# A nanobody against a FAS1-like dehydratase domain-containing protein

The target is a FAS1-like dehydratase domain-containing protein from Propionibacteriales.

Target sequence: MPITAEHVGRRYPDTPEYVVSRAKIAEFAAALGDDNPAYAGDHPIAPPTFAAVIAAQAWGALFSDAELGLALNRIIHGEQNFTFHRPLTDGDAVISRLTIEKVRNRGQMDWITVLVDLTVDGQTVCESRSTLMHTREASHD

Starting nanobody, numbered sequentially along the chain: QVQLQESGGGLVQAGGSLRLSCAASGSYIFFNLVGWYRQAPGKQREFVAISFLSDTKYAGSVKGRFTISRDNAKNTVYLQMNSLEPEDTAVYYCNVLTIYGSYWGQGTQVTVSA

Co-folded model of the target and the binder:
Amino acid sequence: MPITAEHVGRRYPDTPEYVVSRAKIAEFAAALGDDNPAYAGDHPIAPPTFAAVIAAQAWGALFSDAELGLALNRIIHGEQNFTFHRPLTDGDAVISRLTIEKVRNRGQMDWITVLVDLTVDGQTVCESRSTLMHTREASHD
Amino acid sequence: QVQLQESGGGLVQAGGSLRLSCAASGSYIFFNLVGWYRQAPGKQREFVAISFLSDTKYAGSVKGRFTISRDNAKNTVYLQMNSLEPEDTAVYYCNVLTIYGSYWGQGTQVTVSA
């Protein structure tokens, strides 16, 4: 069945814990070509967009949910936003959780807001919101 | 985890064009930093282009000639190479950086003849 407003609030299982390391922060910053000194040293913070790569691990459950009728080849990723309560830092043990936050259906198009909540010790550090536009497959027998 | 398969390399004359493809499997790569690197014989692997979310970045030597792009629906990254020069001759590698590792393809040879 296609995704509808009835799926709003559907929450998927927590991801495995991911521990942010200074080595990975450095690798990511280097790959971006970003030499901001905040990403190095004794107590580095992660570049803000590092949250996207952590949140990525939560998305598999959404695309595996057979009840939604979502197909990767019919999705356009729209807006991507991050809201931080504090920066991610070396040593943060992050658990992520994906929730379907909004769904709007218009004809053969579904407009979906996906929230991934990144938590450390049960406290939200970052909220990742993605807007997707999904085109339903045309009915055909 | 992420497996990458490059294609599209070959022999081309200077001034010509090629398009490289990198098909990813094992994970949805939209949220990951993806890029192209190259290595000429006897030289270090060097940065060519990256794409991350809506951002792109290029090495100065290829800016204006090369274009990185994605087709998220096909889980594939492209490198369009125009106005090729003999100095562009190298093995080109696709890379995806995830929280669990940096994943590389096996490379595709690009040879630009004078």
């Amino acid at each position: 069945m296609p995704i509808t407003a009835e799926h709003v609030g559907r929450r998927y299982p927590d991801t495995p814990e991911y521990v942010v390391s200074r080595a990975k922060i450095a690798e990511f910053a280097a790959a971006l070509g970003d030499d901001n000194p905040a990403y190095a040293g004794d107590h580095p913070i992660a570049p803000p967009t590092f949250a996207a790569v952590i949140a990525a691990q939560a998305w598999g459950a959404l695309f595996s949910d057979a009840e939604l009728g979502l197909a990767l080849n019919r999705i356009i990723h729209g807006e991507q936003n991050f809201t931080f309560h504090r920066p991610l830092t070396d040593g943060d043990a992050v658990i992520s959780r994906l929730t379907i936050e909004k769904v709007r259906n218009r004809g053969q198009m579904d407009w979906i807001t996906v929230l991934v909540d990144l938590t450390v010790d049960g406290q939200t550090v970052c909220e990742s919101r993605s807007t997707l536009m999904h085109t339903r497959e045309a009915s055909h027998d | 985890q992420v497996q990458l398969q490059e294609s599209g390399g070959g022999l081309v004359q200077a001034g010509g064009s090629l398009r490289l493809s990198c098909a990813a499997s094992g994970s949805y790569i939209f949220f990951n930093l993806v890029g192209w690197y190259r290595q000429a014989p006897g030289k270090q692997r060097e940065f060519v282009a990256i794409s991350f979310l809506s951002d792109t970045k290029y090495a100065g030597s290829v800016k204006g000639r090369f274009t990185i792009s994605r087709d998220n629906a096909k889980n594939t990254v492209y490198l369009q190479m125009n106005s090729l020069e003999p100095e562009d001759t190298a093995v080109y590698y696709c890379n995806v950086l995830t929280i669990y590792g940096s994943y590389w393809g096996q490379g595709t040879q690009v040879t630009v003849s004078a």

All complexes here are computed, and the binding outcomes drawn from them are predictions rather than measurements.

## Trial 1: Position 32

The binder mutation is N to I at position 32 in CDR1, where the asparagine only grazes target V53. Predicted binding strength is far lower than for the parent sequence, which is retained.

The variant finds no reliable docking pose, so its contacts cannot explain the loss. A branched hydrocarbon in place of an amide may disturb the shape of the loop.

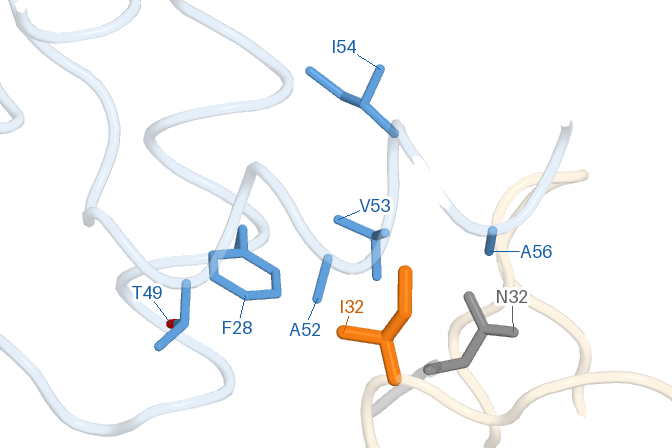
N to I at position 32, laid onto the parent's pose, with the old side chain gray, the new one orange and target residues, including F28, A52 and V53, blue. These views use one predicted model apiece and draw its polar contacts as dashes; the text goes by what most predictions agree on, which may be fewer bonds.

## Trial 2: Positions 31, 99 and 100

This trial combines F to G at position 31 in CDR1 with I to T at position 99 and Y to P at position 100 in CDR3. Binder F31 rests against target A52, A56, W59 and H77. Binder I99 contacts target Y18, V53, I54 and Q57, and binder Y100 hydrogen-bonds to that glutamine. Together, the mutations give a severely compromised predicted affinity and are discarded.

No dependable pose emerges. Lost hydrophobic surface and altered backbone flexibility are plausible causes, but no one mutation can be blamed.

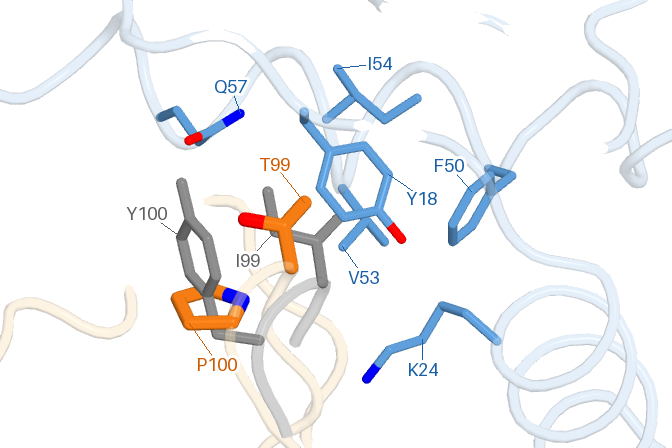
I to T at position 99 and Y to P at position 100, near target Y18, V53, I54 and Q57.

## Trial 3: Position 33

The mutation is L to T at position 33 in CDR1, where the leucine lies against target F28, A31 and L32. Carrying it, the binder forms a weaker modeled interaction than the parent sequence does, so leucine stays.

The threonine only brushes target V53. Elsewhere, binder Y28 leaves target F63, while binder I99 gains a backbone hydrogen bond to target Y18. Threonine is probably too short and polar to cover the hydrophobic patch under the leucine.

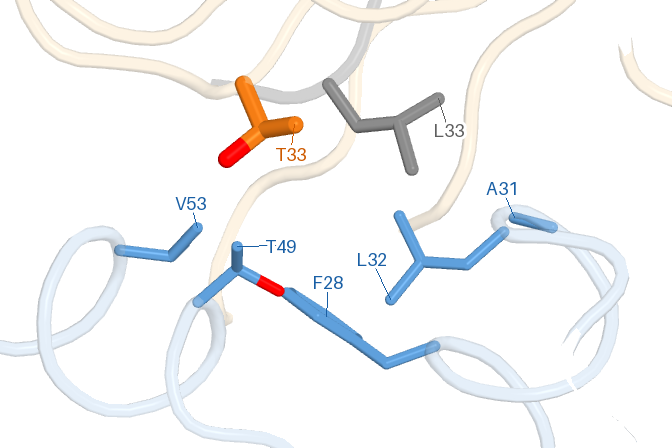
L to T at position 33, with target F28, A31, L32 and V53.

## Trial 4: Positions 28, 52 and 98

The mutations, one per CDR, are Y to F at position 28, F to L at position 52 and T to S at position 98. Binder Y28 touches target F63 and L72, binder F52 touches target F28, T49, A52 and V53, and binder T98 makes a backbone hydrogen bond to target K24. The predicted change in binding is negligible, and the parent sequence stands.

Binder F28 meets target G60 and L72, while binder L52 retains only target F28 and T49. The serine preserves the bond to target K24, as suits a contact made by the main chain.

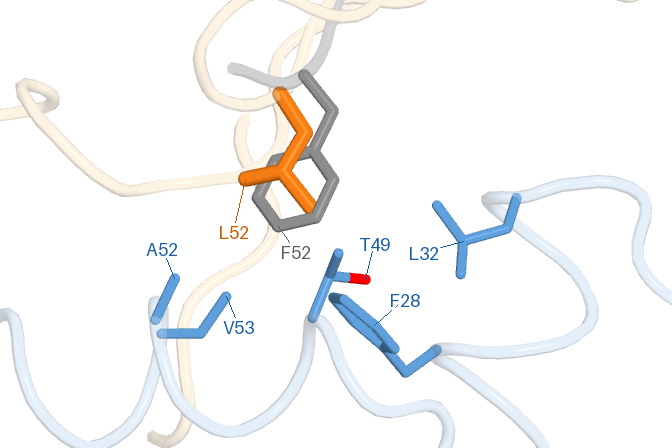
F to L at position 52, with target F28, T49, A52 and V53.

## Trial 5: Positions 28 and 97

Here Y to M at position 28 in CDR1 accompanies L to N at position 97 in CDR3. The tyrosine contacts target F63 and L72, and the leucine contacts target E27 and F28. Predicted binding strength is higher, and the variant becomes the parent sequence.

Binder N97 hydrogen-bonds to target K24 and E27, a natural pairing for an amide that both accepts and donates. The methionine only skims the tyrosine's former partners, while binder F30 moves from target H77 onto W59, F63 and L72. Either the polar bonds or this repacking could underlie the gain.

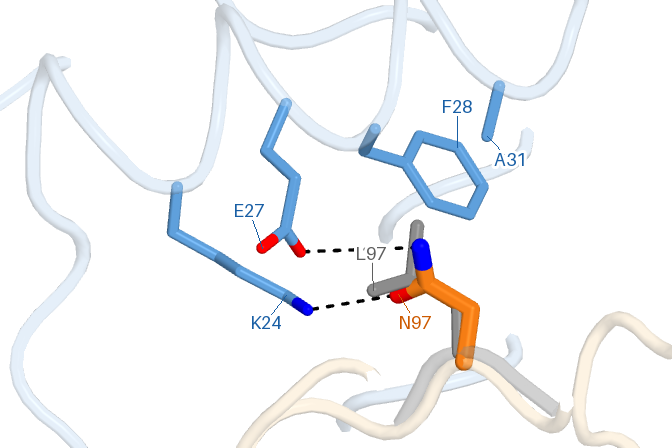
L to N at position 97, with target K24, E27 and F28.

## Trial 6: Position 50

The mutation is I to W at position 50 in CDR2, where the isoleucine scarcely reaches target A31 and L32. Introduced into the binder, it gives an improved computed affinity and is carried forward.

The tryptophan lies against target L32 and hydrogen-bonds to its backbone. The likely advantage is that indole offers both a broad nonpolar face and an NH donor, which isoleucine lacks.

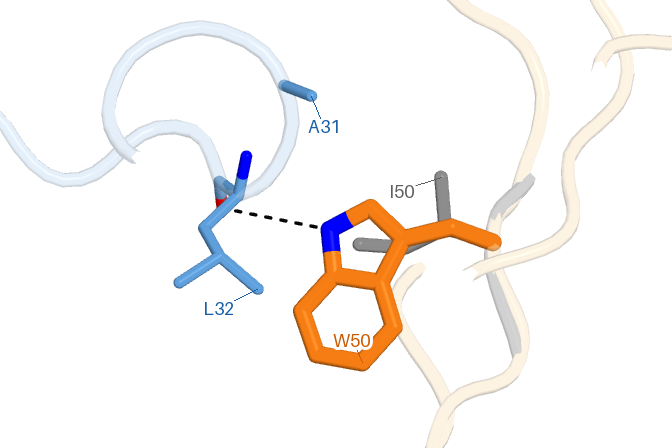
I to W at position 50, with target A31 and L32.

## Trial 7: Positions 31, 56 and 101

The mutations are F to Y at position 31 in CDR1, T to F at position 56 in CDR2 and G to D at position 101 in CDR3. Binder F31 contacts target A56, W59 and H77. The threonine has no lasting contact, and the glycine grazes target K24. Carrying all three, the binder forms a stronger predicted interaction and becomes the parent sequence.

Binder Y31 sits against target W59, G60 and F63 and makes a backbone hydrogen bond to Q57. The other two positions remain peripheral. New hydrogen bonds join binder N32 to target Q57 and binder Y37 to the backbone of target A31. Binder F30 gains target I75, although binder F52 loses target F28 and T49. The benefit may come from this wider rearrangement and cannot be assigned to one mutation.

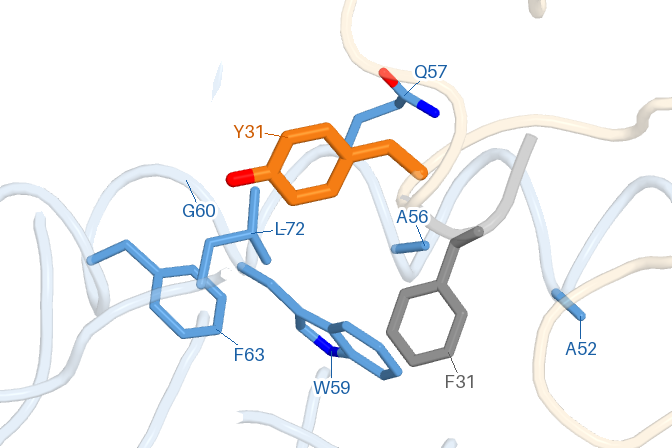
F to Y at position 31, with target Q57, W59, G60 and F63.

## Trial 8: Position 97

The mutation is N to K at position 97, where the asparagine hydrogen-bonds to target K24 and E27 and leans on F28. The prediction is a large decrease in binding, so asparagine is kept.

The lysine forms a salt bridge with target E27 and touches F28 and A31, but the bond to target K24 is gone. Binder framework residues Y37 and F47 also lose their packing against target A31 and L32, respectively. A long cation near target K24 may cost more in repulsion and crowding than the salt bridge returns.

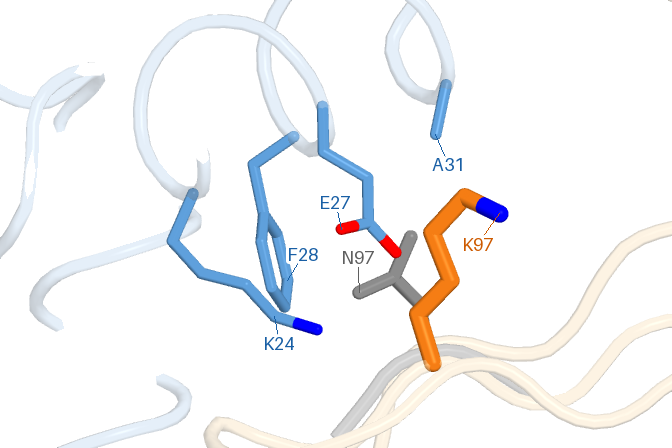
N to K at position 97, with target K24, E27, F28 and A31.

## Trial 9: Positions 50 and 54

CDR2 receives W to G at position 50 and S to E at position 54. The tryptophan covers target L32 and bonds to its backbone, and the serine hydrogen-bonds to target H77. Modeled binding strength is far lower than for the parent sequence, and neither mutation is kept.

Binder E54 still bonds to target H77, but binder G50 merely grazes target A31, and binder K57 loses its hydrogen bond to the backbone of target G33. Removal of the indole is the more visible explanation, though the new charge may also contribute.

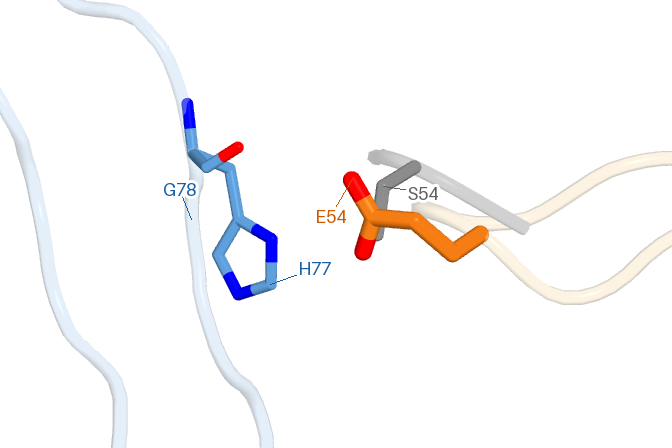
S to E at position 54, with target H77 and G78.

## Trial 10: Positions 50, 57 and 97

This trial joins W to I at position 50, K to G at position 57 and N to L at position 97. Binder W50 and K57 hydrogen-bond to the target backbone at L32 and G33, respectively, and binder N97 bonds to target K24 and E27. The mutations give a greatly compromised expected affinity, leaving the parent sequence unchanged.

The isoleucine still touches target L32 and the leucine touches target E27 and F28, while the glycine has no stable partner. Binder F47 also leaves target L32 and G33. The mutated positions lose all their hydrogen bonds to the target, which plausibly matters, but their separate shares are unresolved.

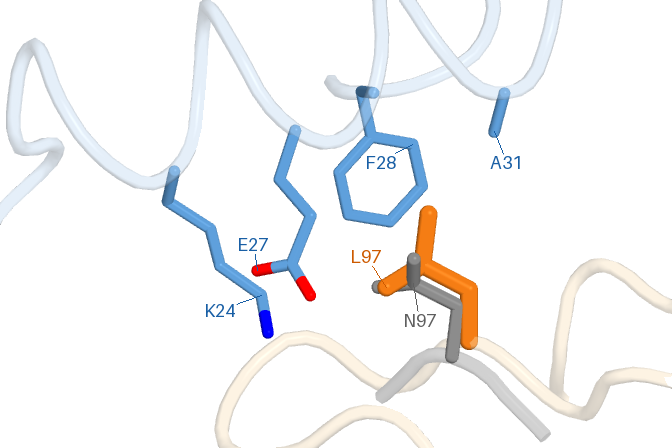
N to L at position 97, with target K24, E27 and F28.

## Trial 11: Position 31

The mutation is Y to F at position 31, whose ring contacts target W59, G60 and F63 and whose backbone bonds to target Q57. Carrying it, the binder forms a predicted interaction that roughly matches that of the parent sequence, and tyrosine stays.

Phenylalanine keeps the backbone bond and settles against target F63 and L72. The hydroxyl therefore appears dispensable and is unlikely to explain trial 7 by itself.

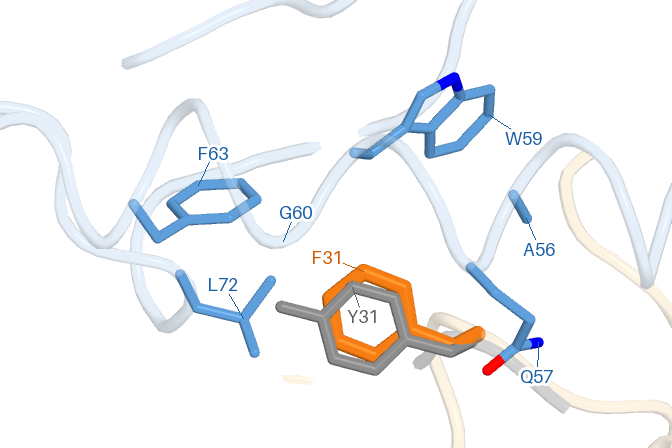
Y to F at position 31, with target Q57, W59, F63 and L72.

## Trial 12: Positions 31, 98 and 102

The mutations are Y to W at position 31 and, in CDR3, T to W at position 98 and S to K at position 102. The tyrosine engages target Q57, W59, G60 and F63, the threonine's backbone bonds to target K24, and the serine hydrogen-bonds to target E27. Computed binding decreases, and the parent sequence is retained.

The pose shifts. Binder W31 meets target A56, W59 and Q80 and loses the bond to Q57, while binder F30 trades target W59, L72 and I75 for H77. Binder W98 keeps its backbone bond, but the lysine only rests against target E27. Added bulk may displace CDR1, though the causes cannot be separated.

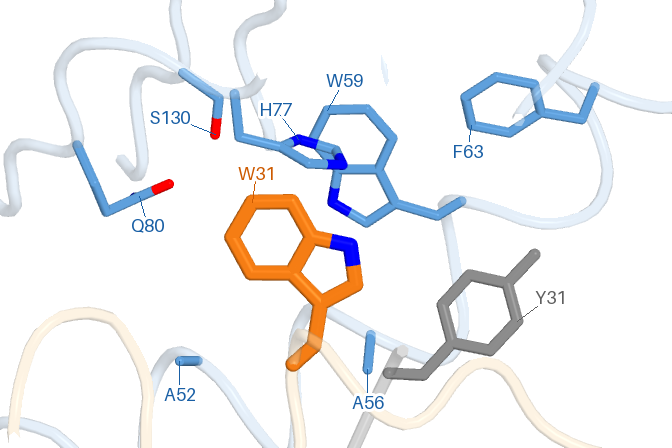
Y to W at position 31, with target A56, W59, F63 and Q80.

## Trial 13: Position 101

The mutation is D to E at position 101, where the aspartate lightly touches target K24. Predicted binding strength seems level with the parent sequence, which keeps aspartate.

Glutamate makes the same glancing contact, so side-chain length probably matters little at this edge of the interface.

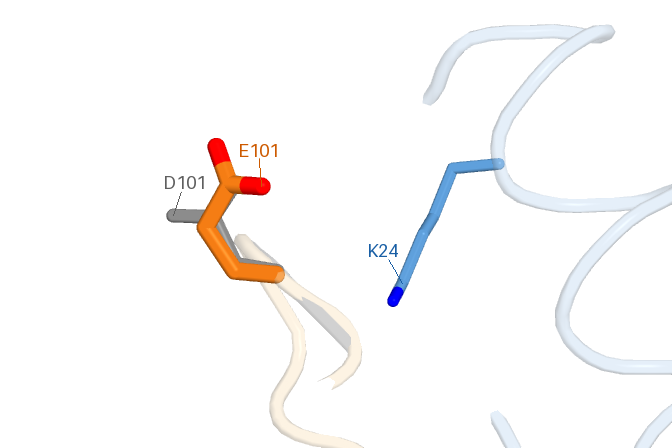
D to E at position 101, with target K24.

## Trial 14: Position 100

The mutation is Y to F at position 100, where the tyrosine now lies against target Y18. Introduced into the binder, it leaves modeled affinity essentially conserved and is not adopted.

Phenylalanine keeps the contact, suggesting that the ring, rather than the hydroxyl, provides it.

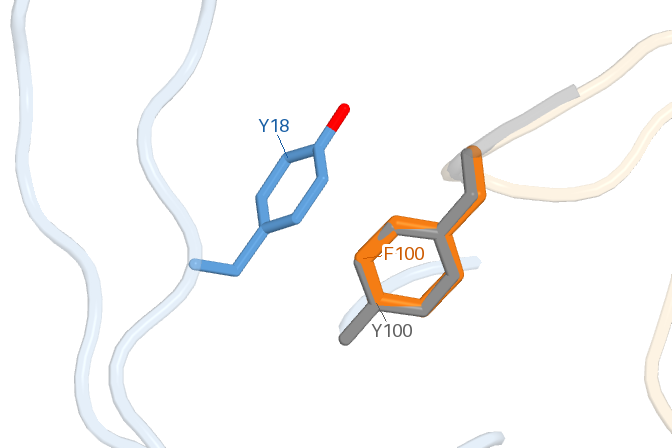
Y to F at position 100, with target Y18.

## Trial 15: Position 97

Made alone, N to L at position 97 replaces the amide that bonds to target K24 and E27 and touches F28. The binder's predicted interaction approximately matches that of the parent sequence, and asparagine remains.

Leucine lies against target E27 and F28, and binder Y100 gains a backbone hydrogen bond to target K24, perhaps compensating. The amide thus appears optional in this setting, which points toward positions 50 and 57 for the loss in trial 10 and cautions against crediting asparagine alone for trial 5.

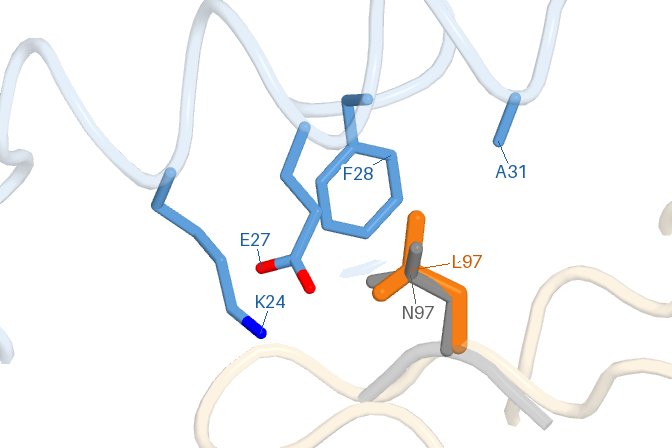
N to L at position 97, with target K24, E27, F28 and A31.

## What the predictions favor

The best design is the variant from trial 7, predicted to bind far better than the start, with a confidently modeled interface. Its new residues are M28, Y31, W50, F56, N97 and D101.

Final sequence: QVQLQESGGGLVQAGGSLRLSCAASGSMIFYNLVGWYRQAPGKQREFVAWSFLSDFKYAGSVKGRFTISRDNAKNTVYLQMNSLEPEDTAVYYCNVNTIYDSYWGQGTQVTVSA

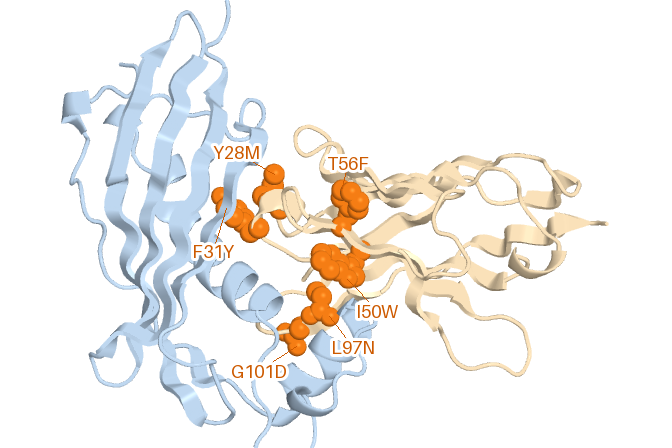
The final complex, with the target pale blue, the binder pale orange and side chains that differ from the start as orange spheres.

The predictions favor hydrophobic coverage bordered by hydrogen bonds. The clearest preferences are for binder L33 against target F28, A31 and L32, and for binder W50, which covers target L32 and bonds to its backbone. Binder Y37, F47 and K57 extend this region. Aromatic rings at binder positions 30 and 31 cover the surface around target W59, F63 and L72, with Y or F serving at 31. Binder N32 bonds to target Q57, and binder I99 sits among target Y18, F50, V53 and I54. Binder position 97 accepts uncharged N or L, 100 accepts Y or F, and 101 accepts either acid.

Single mutations argue against isoleucine at binder position 32, threonine at 33 and lysine at 97, despite its salt bridge. With less certainty about the individual culprits, the predictions also disfavor combinations that remove W50, strip the large side chains from positions 31, 99 and 100, or add bulk at 31, 98 and 102.